# Reading a helical binder against a DUF3231 family protein

The feature to look for on this target is a tryptophan, the only one in the chain shown. It sits on a helix among methionines, with serines at one end of the site and a phenylalanine-bearing loop nearby. The target is a DUF3231 family protein from Bacillaceae, and the sequence may be a single domain of it. The binder is a 71-residue minibinder that lays two helices across this surface.

Target sequence: MPESPRLSSSEIGILWMTYQQKTMVLMMLEYFIEKADDEEAKKIMTEVQVQIQPYIQKIEELFKAENIAVPIGFTKEDVNKEVPKLYDNGFDIMLLRMLKEISMGMHTLNITMTYRADITMMFRELTQNTQKFYDDCTQYLLEKGLLPRSPYVATQKPVEHVKGTNYLGVQFERKAGTEYS

Starting binder: MKKKKLSKKELKKKAKKQQPKTQKRLEKNLKALKKYFDDEDDYELFEVFKFYLEAFYEFFTNIFSIFVFYS

The two are predicted to dock like this:
Amino acid sequence: MPESPRLSSSEIGILWMTYQQKTMVLMMLEYFIEKADDEEAKKIMTEVQVQIQPYIQKIEELFKAENIAVPIGFTKEDVNKEVPKLYDNGFDIMLLRMLKEISMGMHTLNITMTYRADITMMFRELTQNTQKFYDDCTQYLLEKGLLPRSPYVATQKPVEHVKGTNYLGVQFERKAGTEYS
Amino acid sequence: MKKKKLSKKELKKKAKKQQPKTQKRLEKNLKALKKYFDDEDDYELFEVFKFYLEAFYEFFTNIFSIFVFYS
């Protein structure tokens, strides 16, 4: 028996989608990194770029080994870095965070379509890395005051000693009409 | 205000020029993918991948058009 069992149609499909999605994200990051004024944002985006690159290579190599056509991905030719920055600082990380939110769901769902251990592990790694980068983006936006916060949740007054200035037994009914933060 | 520097109409016009290129890429990629889903049991799975890929291309091109209008 060959040691490299053939990819299933489901595995081809999820790898094929992931390849295109990751090349799109790389090209978005090429533009955002070029235009970034904030070094902390640039650092996060560069780390994502570095993390994505080996998975793109793995998929290319896997498809070539299986005699599967590598899809036409996105490249630097799809981005015009001469376009001026038309957004305020933080939009880049906000968008990246939203993409990581979507990716967390997709990578986890993709695991259910895998049969080969190497493909399963790839999507487990992608899921874990996506969660980490989502958290990095969230922390960045919180530190910059760019992430809208939910109102504090009202809690019952405790029978125990609790430190904290931000809990009370108050219901949320006013949050739909008027918001204070 | 920065609204005076670039009109929404100019940005939309440039984005529309970009869409035919990315649409052709999507169509080529879907045609190539379909070859691996050619038996009866696979056709619904192909349609699922097609739906999600089309949605992601549309999302990406809409977002990307905000930043690219001279390509």

Nothing here has been measured in a lab: the structures are predicted, and each effect is called from a structure prediction model's own score of the interface.

The tryptophan is target Trp16. In the starting model, binder Ala32 and Leu33 on helix 1 touch it. Helix 2 of the binder lies over target Met17, Met24, Met98 and Leu99, and binder Arg25 pairs with target Asp78. Each candidate below is compared with the current lead, which at first is the starting design.

## The loop at 37 and the Phe74 side

The first candidate carries two substitutions, lysine 28 to arginine on helix 1 and phenylalanine 37 to tyrosine in the loop between the helices. Predicted affinity is essentially unchanged, so the current lead stays. Arg28 keeps the lysine's contact with target Ile72. Tyr37 still touches target Ser9 and adds side-chain hydrogen bonds to the backbone of Ser9 and Gly13. The contacts do not show why these extra bonds bring no predicted gain.

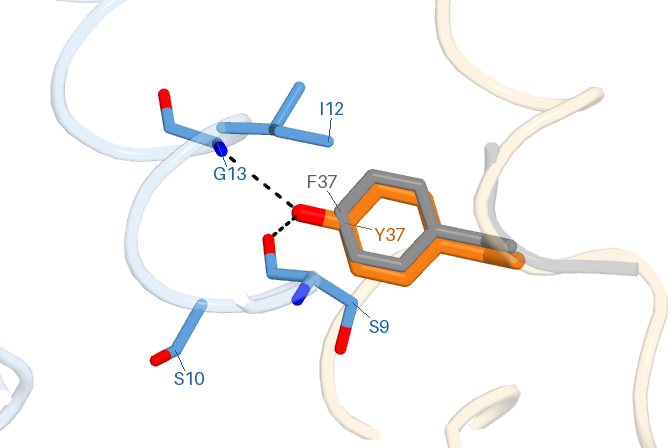
Close-up of phenylalanine 37 to tyrosine, with the old side chain gray, the new one orange and target residues Ser9, Ser10, Ile12 and Gly13 blue. The close-ups each come from a single predicted structure, whose polar contacts are dashed; some don't hold up in repeat predictions, and the text doesn't count them.

The next candidate pairs lysine 28 to arginine with phenylalanine 60 to arginine, on helix 2. It underperforms in silico, and the current lead stays. Arg28 again touches Ile72, as it does in the previous candidate without a loss, so position 60 is the likelier source. Arg60 still reaches target Met24 and Phe74, but a charged side chain probably suits these greasy neighbors less well than an aromatic ring.

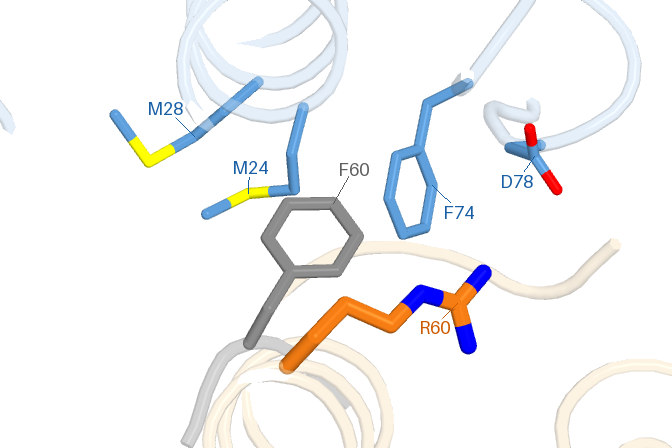
Close-up of phenylalanine 60 to arginine, with target residues Met24, Met28, Phe74 and Asp78.

## The far end of helix 2 and the tryptophan

Four substitutions come together here: lysine 3 to aspartate in the N-terminal loop, lysine 21 to arginine on helix 1, and leucine 53 to isoleucine and phenylalanine 67 to isoleucine on helix 2. The calculation favors the set, and it becomes the current lead. Position 3 has no steady target contact before or after. Arg21 makes only a slight approach to target Glu77 and Asp78. Ile53 trades target Gln20 for Met17. Ile67 keeps Tyr31 but gives up Phe32, Tyr87 and Phe91, while binder Phe64 picks up Phe32. The contacts do not say which substitution deserves the credit.

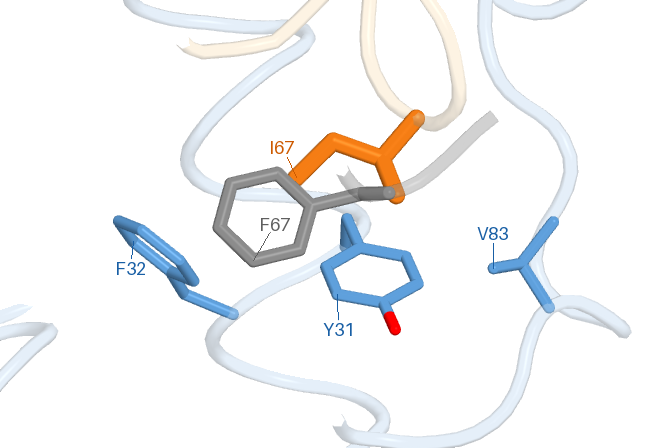
Close-up of phenylalanine 67 to isoleucine, the old binder laid onto the new pose, with target residues Tyr31, Phe32 and Val83.

The following candidate changes neighbors on helix 1, alanine 32 to glutamate and leucine 33 to phenylalanine. It outperforms the previous design in silico and becomes the current lead. Glu32 leaves Trp16 and touches target Ala69 instead. Phe33 stays on Trp16 and adds Ile12 and Gly13, while binder Asn29, Leu30 and Ile53 also come into contact with the tryptophan. A larger aromatic side chain plausibly suits this spot, though the two substitutions are not tested apart.

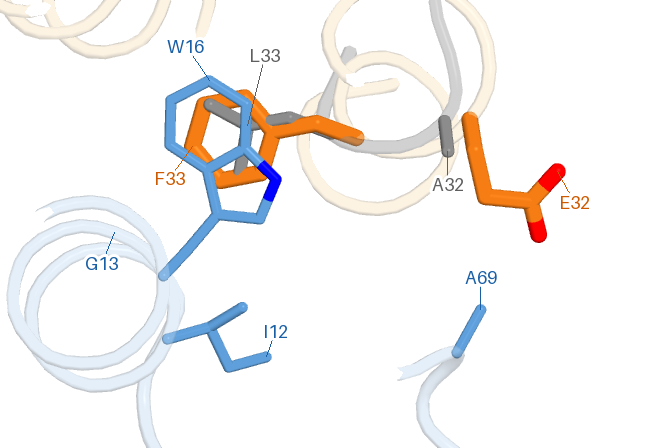
Close-up of leucine 33 to phenylalanine and alanine 32 to glutamate, with target residues Ile12, Gly13, Trp16 and Ala69.

## The body of helix 2

Now phenylalanine 37 becomes tyrosine again, joined by three helix 2 substitutions: phenylalanine 49 to methionine, phenylalanine 56 to valine and isoleucine 67 to glutamate. Together they are predicted to diminish binding by a large margin, and the current lead stays. Tyr37 makes the same hydrogen bonds as before. Met49 keeps target Gly13, Met17 and Met113 but loses Ser10 and Ile14. Val56 keeps Gln21 and Met24 and adds Gln20 and Phe74. Glu67 loses all of its partners, Tyr31, Tyr87 and Phe91. A charge placed among those aromatic rings is a plausible contributor, but the fall belongs to the set.

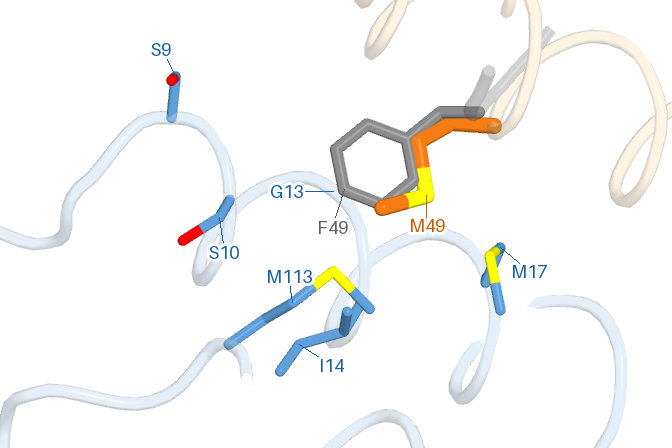
Close-up of phenylalanine 49 to methionine, with target residues Ser9, Ser10, Gly13, Ile14, Met17 and Met113.

Two more helix 2 positions change next, phenylalanine 59 to methionine and valine 68 to threonine. The calculation sees no real difference, and the current lead stays. Met59 holds on to target Leu99 and Ile102 and drops Met98. Residue 68 makes only a glancing contact either way, shifting from Asp78 and Val79 to Val83. Methionine is still large and nonpolar, which may be why it can stand in for phenylalanine here.

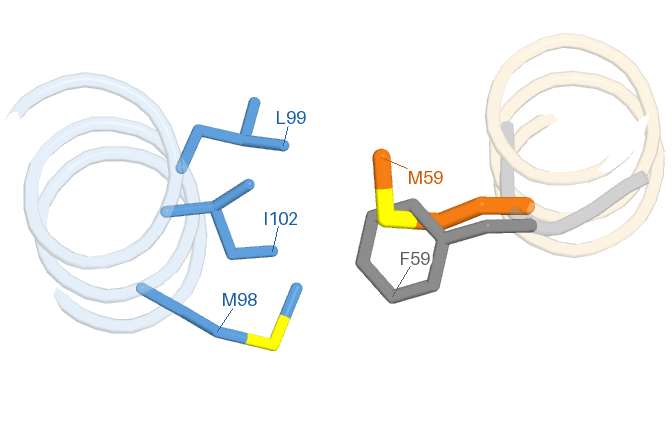
Close-up of phenylalanine 59 to methionine, with target residues Met98, Leu99 and Ile102.

This candidate combines leucine 45 to phenylalanine, phenylalanine 49 to leucine and phenylalanine 60 to tyrosine on helix 2 with tyrosine 70 to glutamate in the C-terminal loop. It is expected to hurt binding, so the current lead stays. Phe45 adds target Gly13 to its contact with Ser10. Leu49 keeps Gly13 and Met17 but loses Ser10, Ile14 and Met113. Tyr60 drops Met27, and Glu70 loses a slight touch on Asn80. The pose also shifts, and Arg25 loses both its hydrogen bond to the Gly73 backbone and its contact with Phe74. Leucine's smaller size may leave position 49 underfilled, but no single change can be blamed.

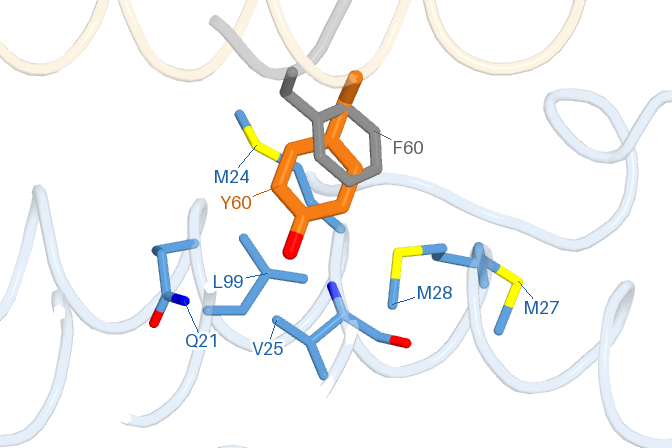
Close-up of phenylalanine 60 to tyrosine, with target residues Gln21, Met24, Val25, Met27, Met28 and Leu99.

## Aromatic positions on both helices

Here asparagine 29 becomes glutamine and phenylalanine 33 becomes proline on helix 1, phenylalanine 37 becomes tyrosine in the loop, and phenylalanine 49 becomes tyrosine on helix 2. The calculation strongly disfavors the candidate, and the current lead stays. The model no longer places the binder with any confidence, so there are no new contacts to read. In the current lead, Asn29 hydrogen-bonds to target Gln20 and to the Ile72 backbone, and Phe33 covers Trp16. Proline is a poor fit inside a helix and may contribute, but the set cannot be untangled.

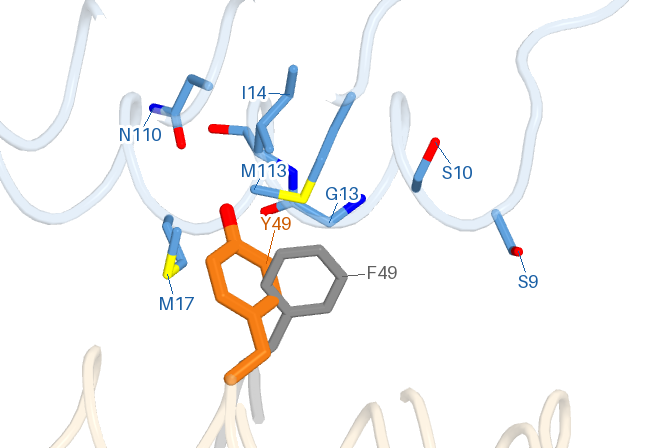
Close-up of phenylalanine 49 to tyrosine, the variant laid onto the earlier design's pose, with target residues Ser9, Ser10, Gly13, Ile14, Met17, Asn110 and Met113.

The next pair is methionine 1 to serine at the N-terminus and isoleucine 63 to phenylalanine on helix 2. Predicted affinity is lower, and the current lead stays. Position 1 has no steady contact in either version, which points toward position 63 without proving it. Phe63 keeps target Leu95 and gains Met28, Tyr31 and Phe32. Yet the pose shifts, Asn29 loses Gln20, and Leu30 loses Trp16. The bulkier ring may win its local contacts at the expense of helix 1.

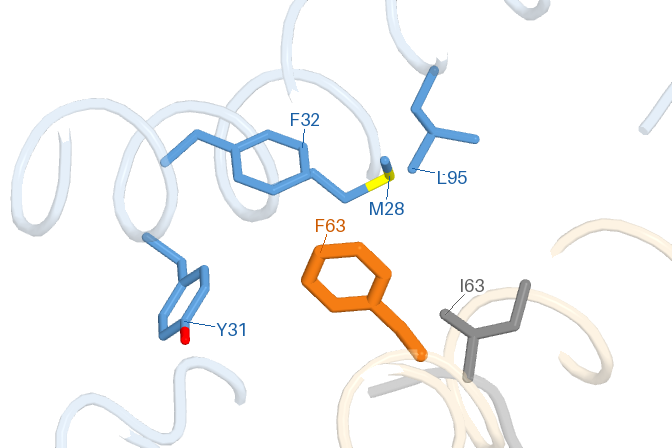
Close-up of isoleucine 63 to phenylalanine, with target residues Met28, Tyr31, Phe32 and Leu95.

Three helix 1 substitutions, threonine 22 to glutamate, phenylalanine 33 to histidine and tyrosine 36 to phenylalanine, now join aspartate 42 to serine at the start of helix 2. The set is predicted to diminish binding severely, and the current lead stays. Glu22 still touches target Phe74. His33 hydrogen-bonds to Trp16 and to the Ala69 backbone, but it loses Ile12 and Gly13. Phe36 gives up its hydrogen bond to the Ala69 backbone, and Ser42 gives up the one to Ser9. Lost polar contacts may matter here, and the new ones from histidine do not make up the difference.

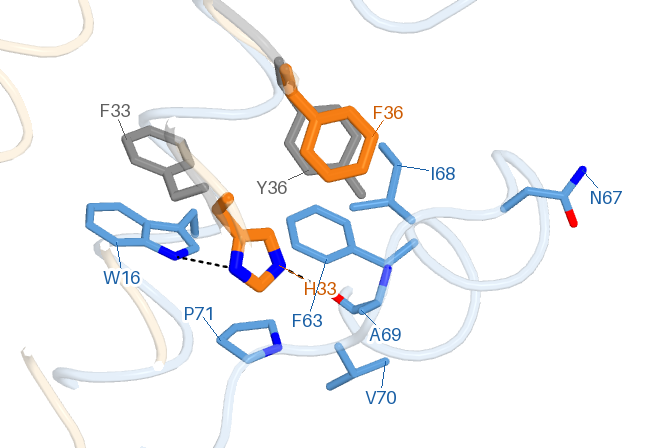
Close-up of phenylalanine 33 to histidine and tyrosine 36 to phenylalanine, with target residues Trp16, Phe63, Asn67, Ile68, Ala69, Val70 and Pro71.

## The rim and the Ser9 corner

Leucine 6 to tyrosine, in the N-terminal loop, comes with isoleucine 66 to phenylalanine on helix 2. In silico the candidate is level with the current lead, which stays. Residue 6 has no steady target contact before or after, and residue 66 loses only a slight touch on target Val83. Both positions appear to lie outside the working interface, which fits the flat result.

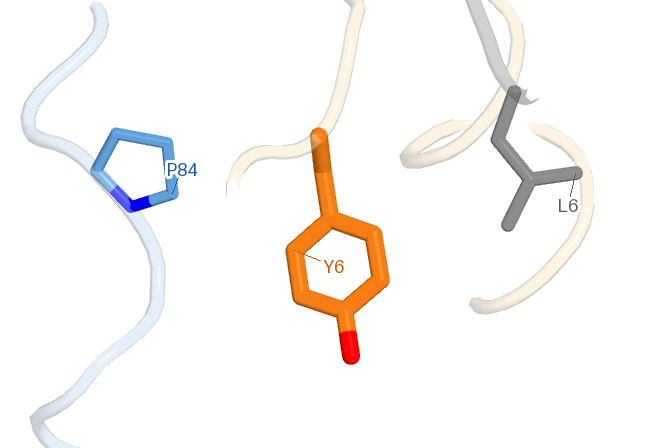
Close-up of leucine 6 to tyrosine, the old binder laid onto the new pose, with target residue Pro84.

This candidate changes phenylalanine 33 to leucine on helix 1, and aspartate 42 to phenylalanine, phenylalanine 49 to arginine and phenylalanine 64 to methionine on helix 2. It is expected to hurt binding badly, and the current lead stays. Leu33 keeps Trp16 but loses Ile12 and Gly13. Phe42 loses the Ser9 hydrogen bond. Arg49 abandons its old partners for target Met106, Leu109 and Asn110, with hydrogen bonds to Asn110 and the Leu109 backbone. Met64 keeps only Met28. Putting a charge where a nonpolar ring sat is a likely problem, though one of several.

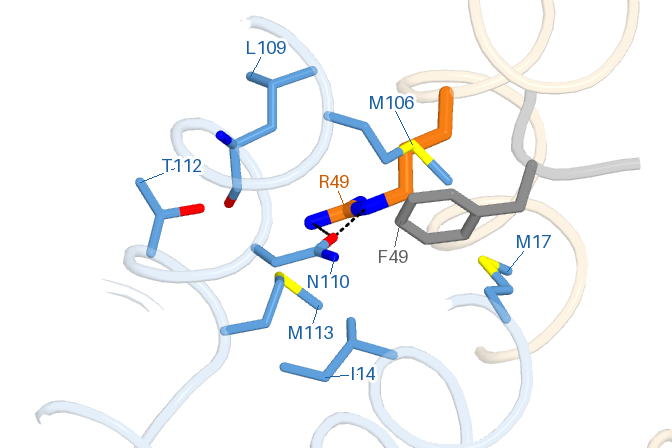
Close-up of phenylalanine 49 to arginine, the old binder laid onto the new pose, with target residues Ile14, Met17, Met106, Leu109, Asn110, Thr112 and Met113.

Next, arginine 25 becomes valine and asparagine 29 becomes isoleucine on helix 1, phenylalanine 37 becomes valine in the loop, and phenylalanine 56 becomes threonine on helix 2. The calculation disfavors this set heavily, and the current lead stays. Again the model cannot settle on a placement. Valine cannot form the salt bridge that Arg25 makes with target Asp78, and isoleucine cannot replace the side-chain hydrogen bonds of Asn29. Those losses plausibly contribute, in shares that remain unknown.

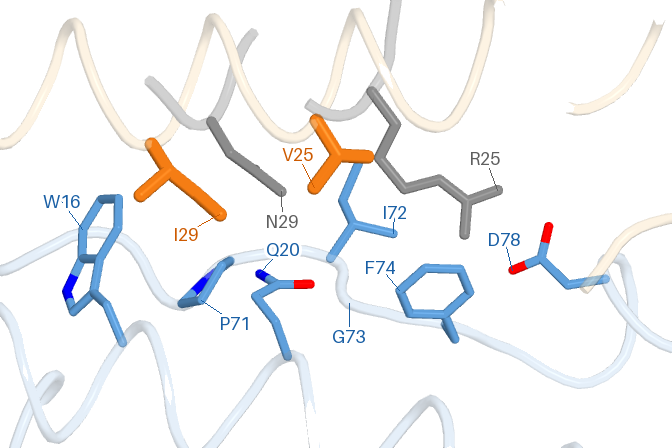
Close-up of asparagine 29 to isoleucine and arginine 25 to valine, with target residues Trp16, Gln20, Pro71, Ile72, Gly73, Phe74 and Asp78.

Four milder-looking substitutions follow: aspartate 42 to glutamate, isoleucine 53 to leucine and phenylalanine 60 to tyrosine on helix 2, and phenylalanine 69 to methionine in the C-terminal loop. Predicted affinity is much lower, and the current lead stays. Glu42 keeps the hydrogen bond to Ser9. Leu53 keeps Trp16 and Gln20 but loses Met17. Tyr60 swaps Met27 for Phe74, and residue 69 loses a slight touch on Phe74 and Asp78. Arg25 also loses its hydrogen bond to the Gly73 backbone. These modest changes do not account for so large a fall.

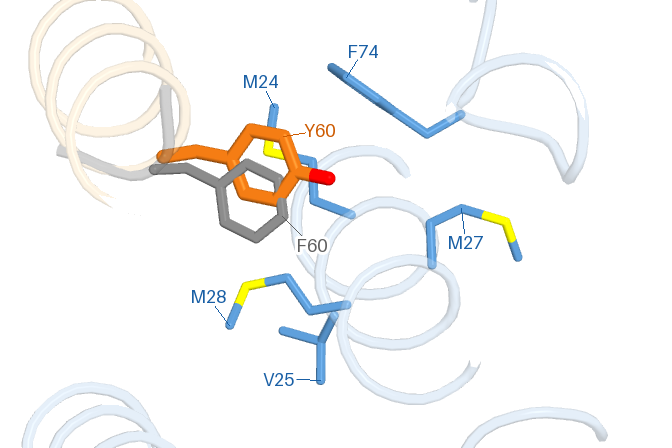
Close-up of phenylalanine 60 to tyrosine, with target residues Met24, Val25, Met27, Met28 and Phe74.

Tyrosine 36 to phenylalanine on helix 1 now meets three helix 2 substitutions: phenylalanine 49 to leucine, isoleucine 63 to serine and isoleucine 67 to glutamate. The combination underperforms in silico by a wide margin, and the current lead stays. Phe36 keeps Ile12 and Ile68 but loses the hydrogen bond to the Ala69 backbone. Leu49 keeps only Gly13 and Met17, Ser63 barely reaches Leu95, and Glu67 has no steady partner. The pose shifts as well. Small or charged side chains facing a nonpolar surface offer a reasonable, shared explanation.

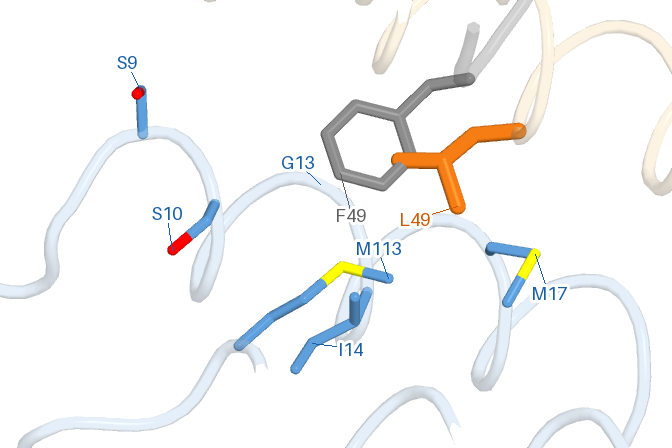
Close-up of phenylalanine 49 to leucine, with target residues Ser9, Ser10, Gly13, Ile14, Met17 and Met113.

On helix 2, leucine 45 becomes glutamate and isoleucine 63 becomes leucine. The calculation rates this candidate on a par with the current lead, which stays. Glu45 hydrogen-bonds to Ser9 and to the Ser10 backbone, while Asp42 loses its own bond to Ser9 and Phe49 loses Met113. Leu63 keeps Leu95. One polar contact with the serines seems to replace another, which would fit the lack of net change.

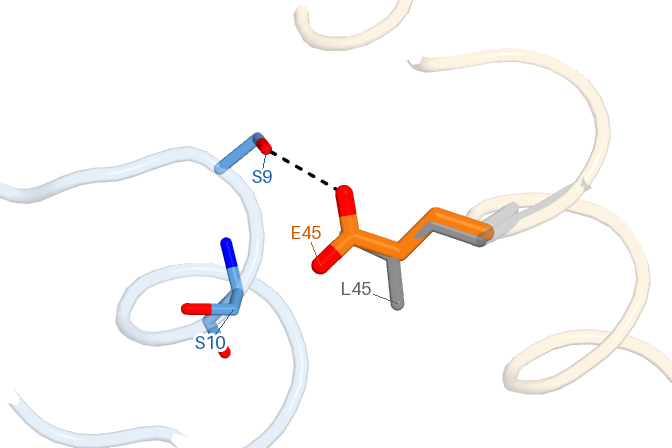
Close-up of leucine 45 to glutamate, with target residues Ser9 and Ser10.

The best design overall is therefore the one with phenylalanine 33 and glutamate 32. It differs from the start at six positions: Asp3, Arg21, Glu32, Phe33, Ile53 and Ile67. It is predicted to bind better than the starting design; whether it binds at all is unknown.

Final binder: MKDKKLSKKELKKKAKKQQPRTQKRLEKNLKEFKKYFDDEDDYELFEVFKFYIEAFYEFFTNIFSIIVFYS

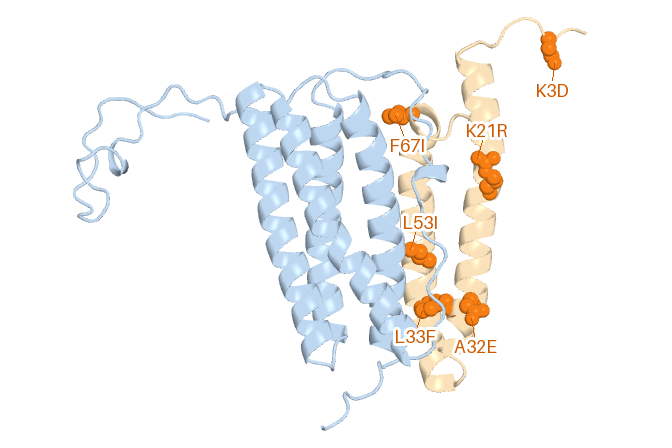
The whole final complex, target pale blue and binder pale orange, with the side chains that differ from the start as orange spheres.

## What this target wants from a binder

The predictions favor a large aromatic at binder position 33, against target Trp16, Ile12 and Gly13. Phenylalanine arrives there in a favored pair, while leucine, histidine and proline all appear in strongly disfavored sets. They also favor keeping phenylalanine at 49, over Gly13, Ile14 and Met17: methionine, leucine, tyrosine and arginine each turn up only in disfavored company, though never alone.

Along the rest of helix 2, the surface calls for nonpolar side chains. Phenylalanine looks preferable at 60, where arginine and tyrosine both accompany losses. Position 59 tolerates methionine, and 63 accepts isoleucine or leucine, while phenylalanine and serine there come with losses. Isoleucine serves at 67, where glutamate appears in two heavily disfavored sets.

Polar contacts matter at the edges. The predictions favor keeping Arg25 for Asp78, Asn29 for Gln20 and the Ile72 backbone, and Tyr36 for the Ala69 backbone, although no candidate tests any of these by itself. Near Ser9 and Ser10, an acidic residue at 42 or 45 can supply the hydrogen bond, but keeping that bond does not guarantee a good result.

What to avoid, on this evidence, is charge among the methionines and aromatics, proline in helix 1, and the assumption that more contacts or hydrogen bonds mean a better predicted binder. Positions 6 and 66 offer little leverage, and arginine can replace lysine at 28 without evident cost.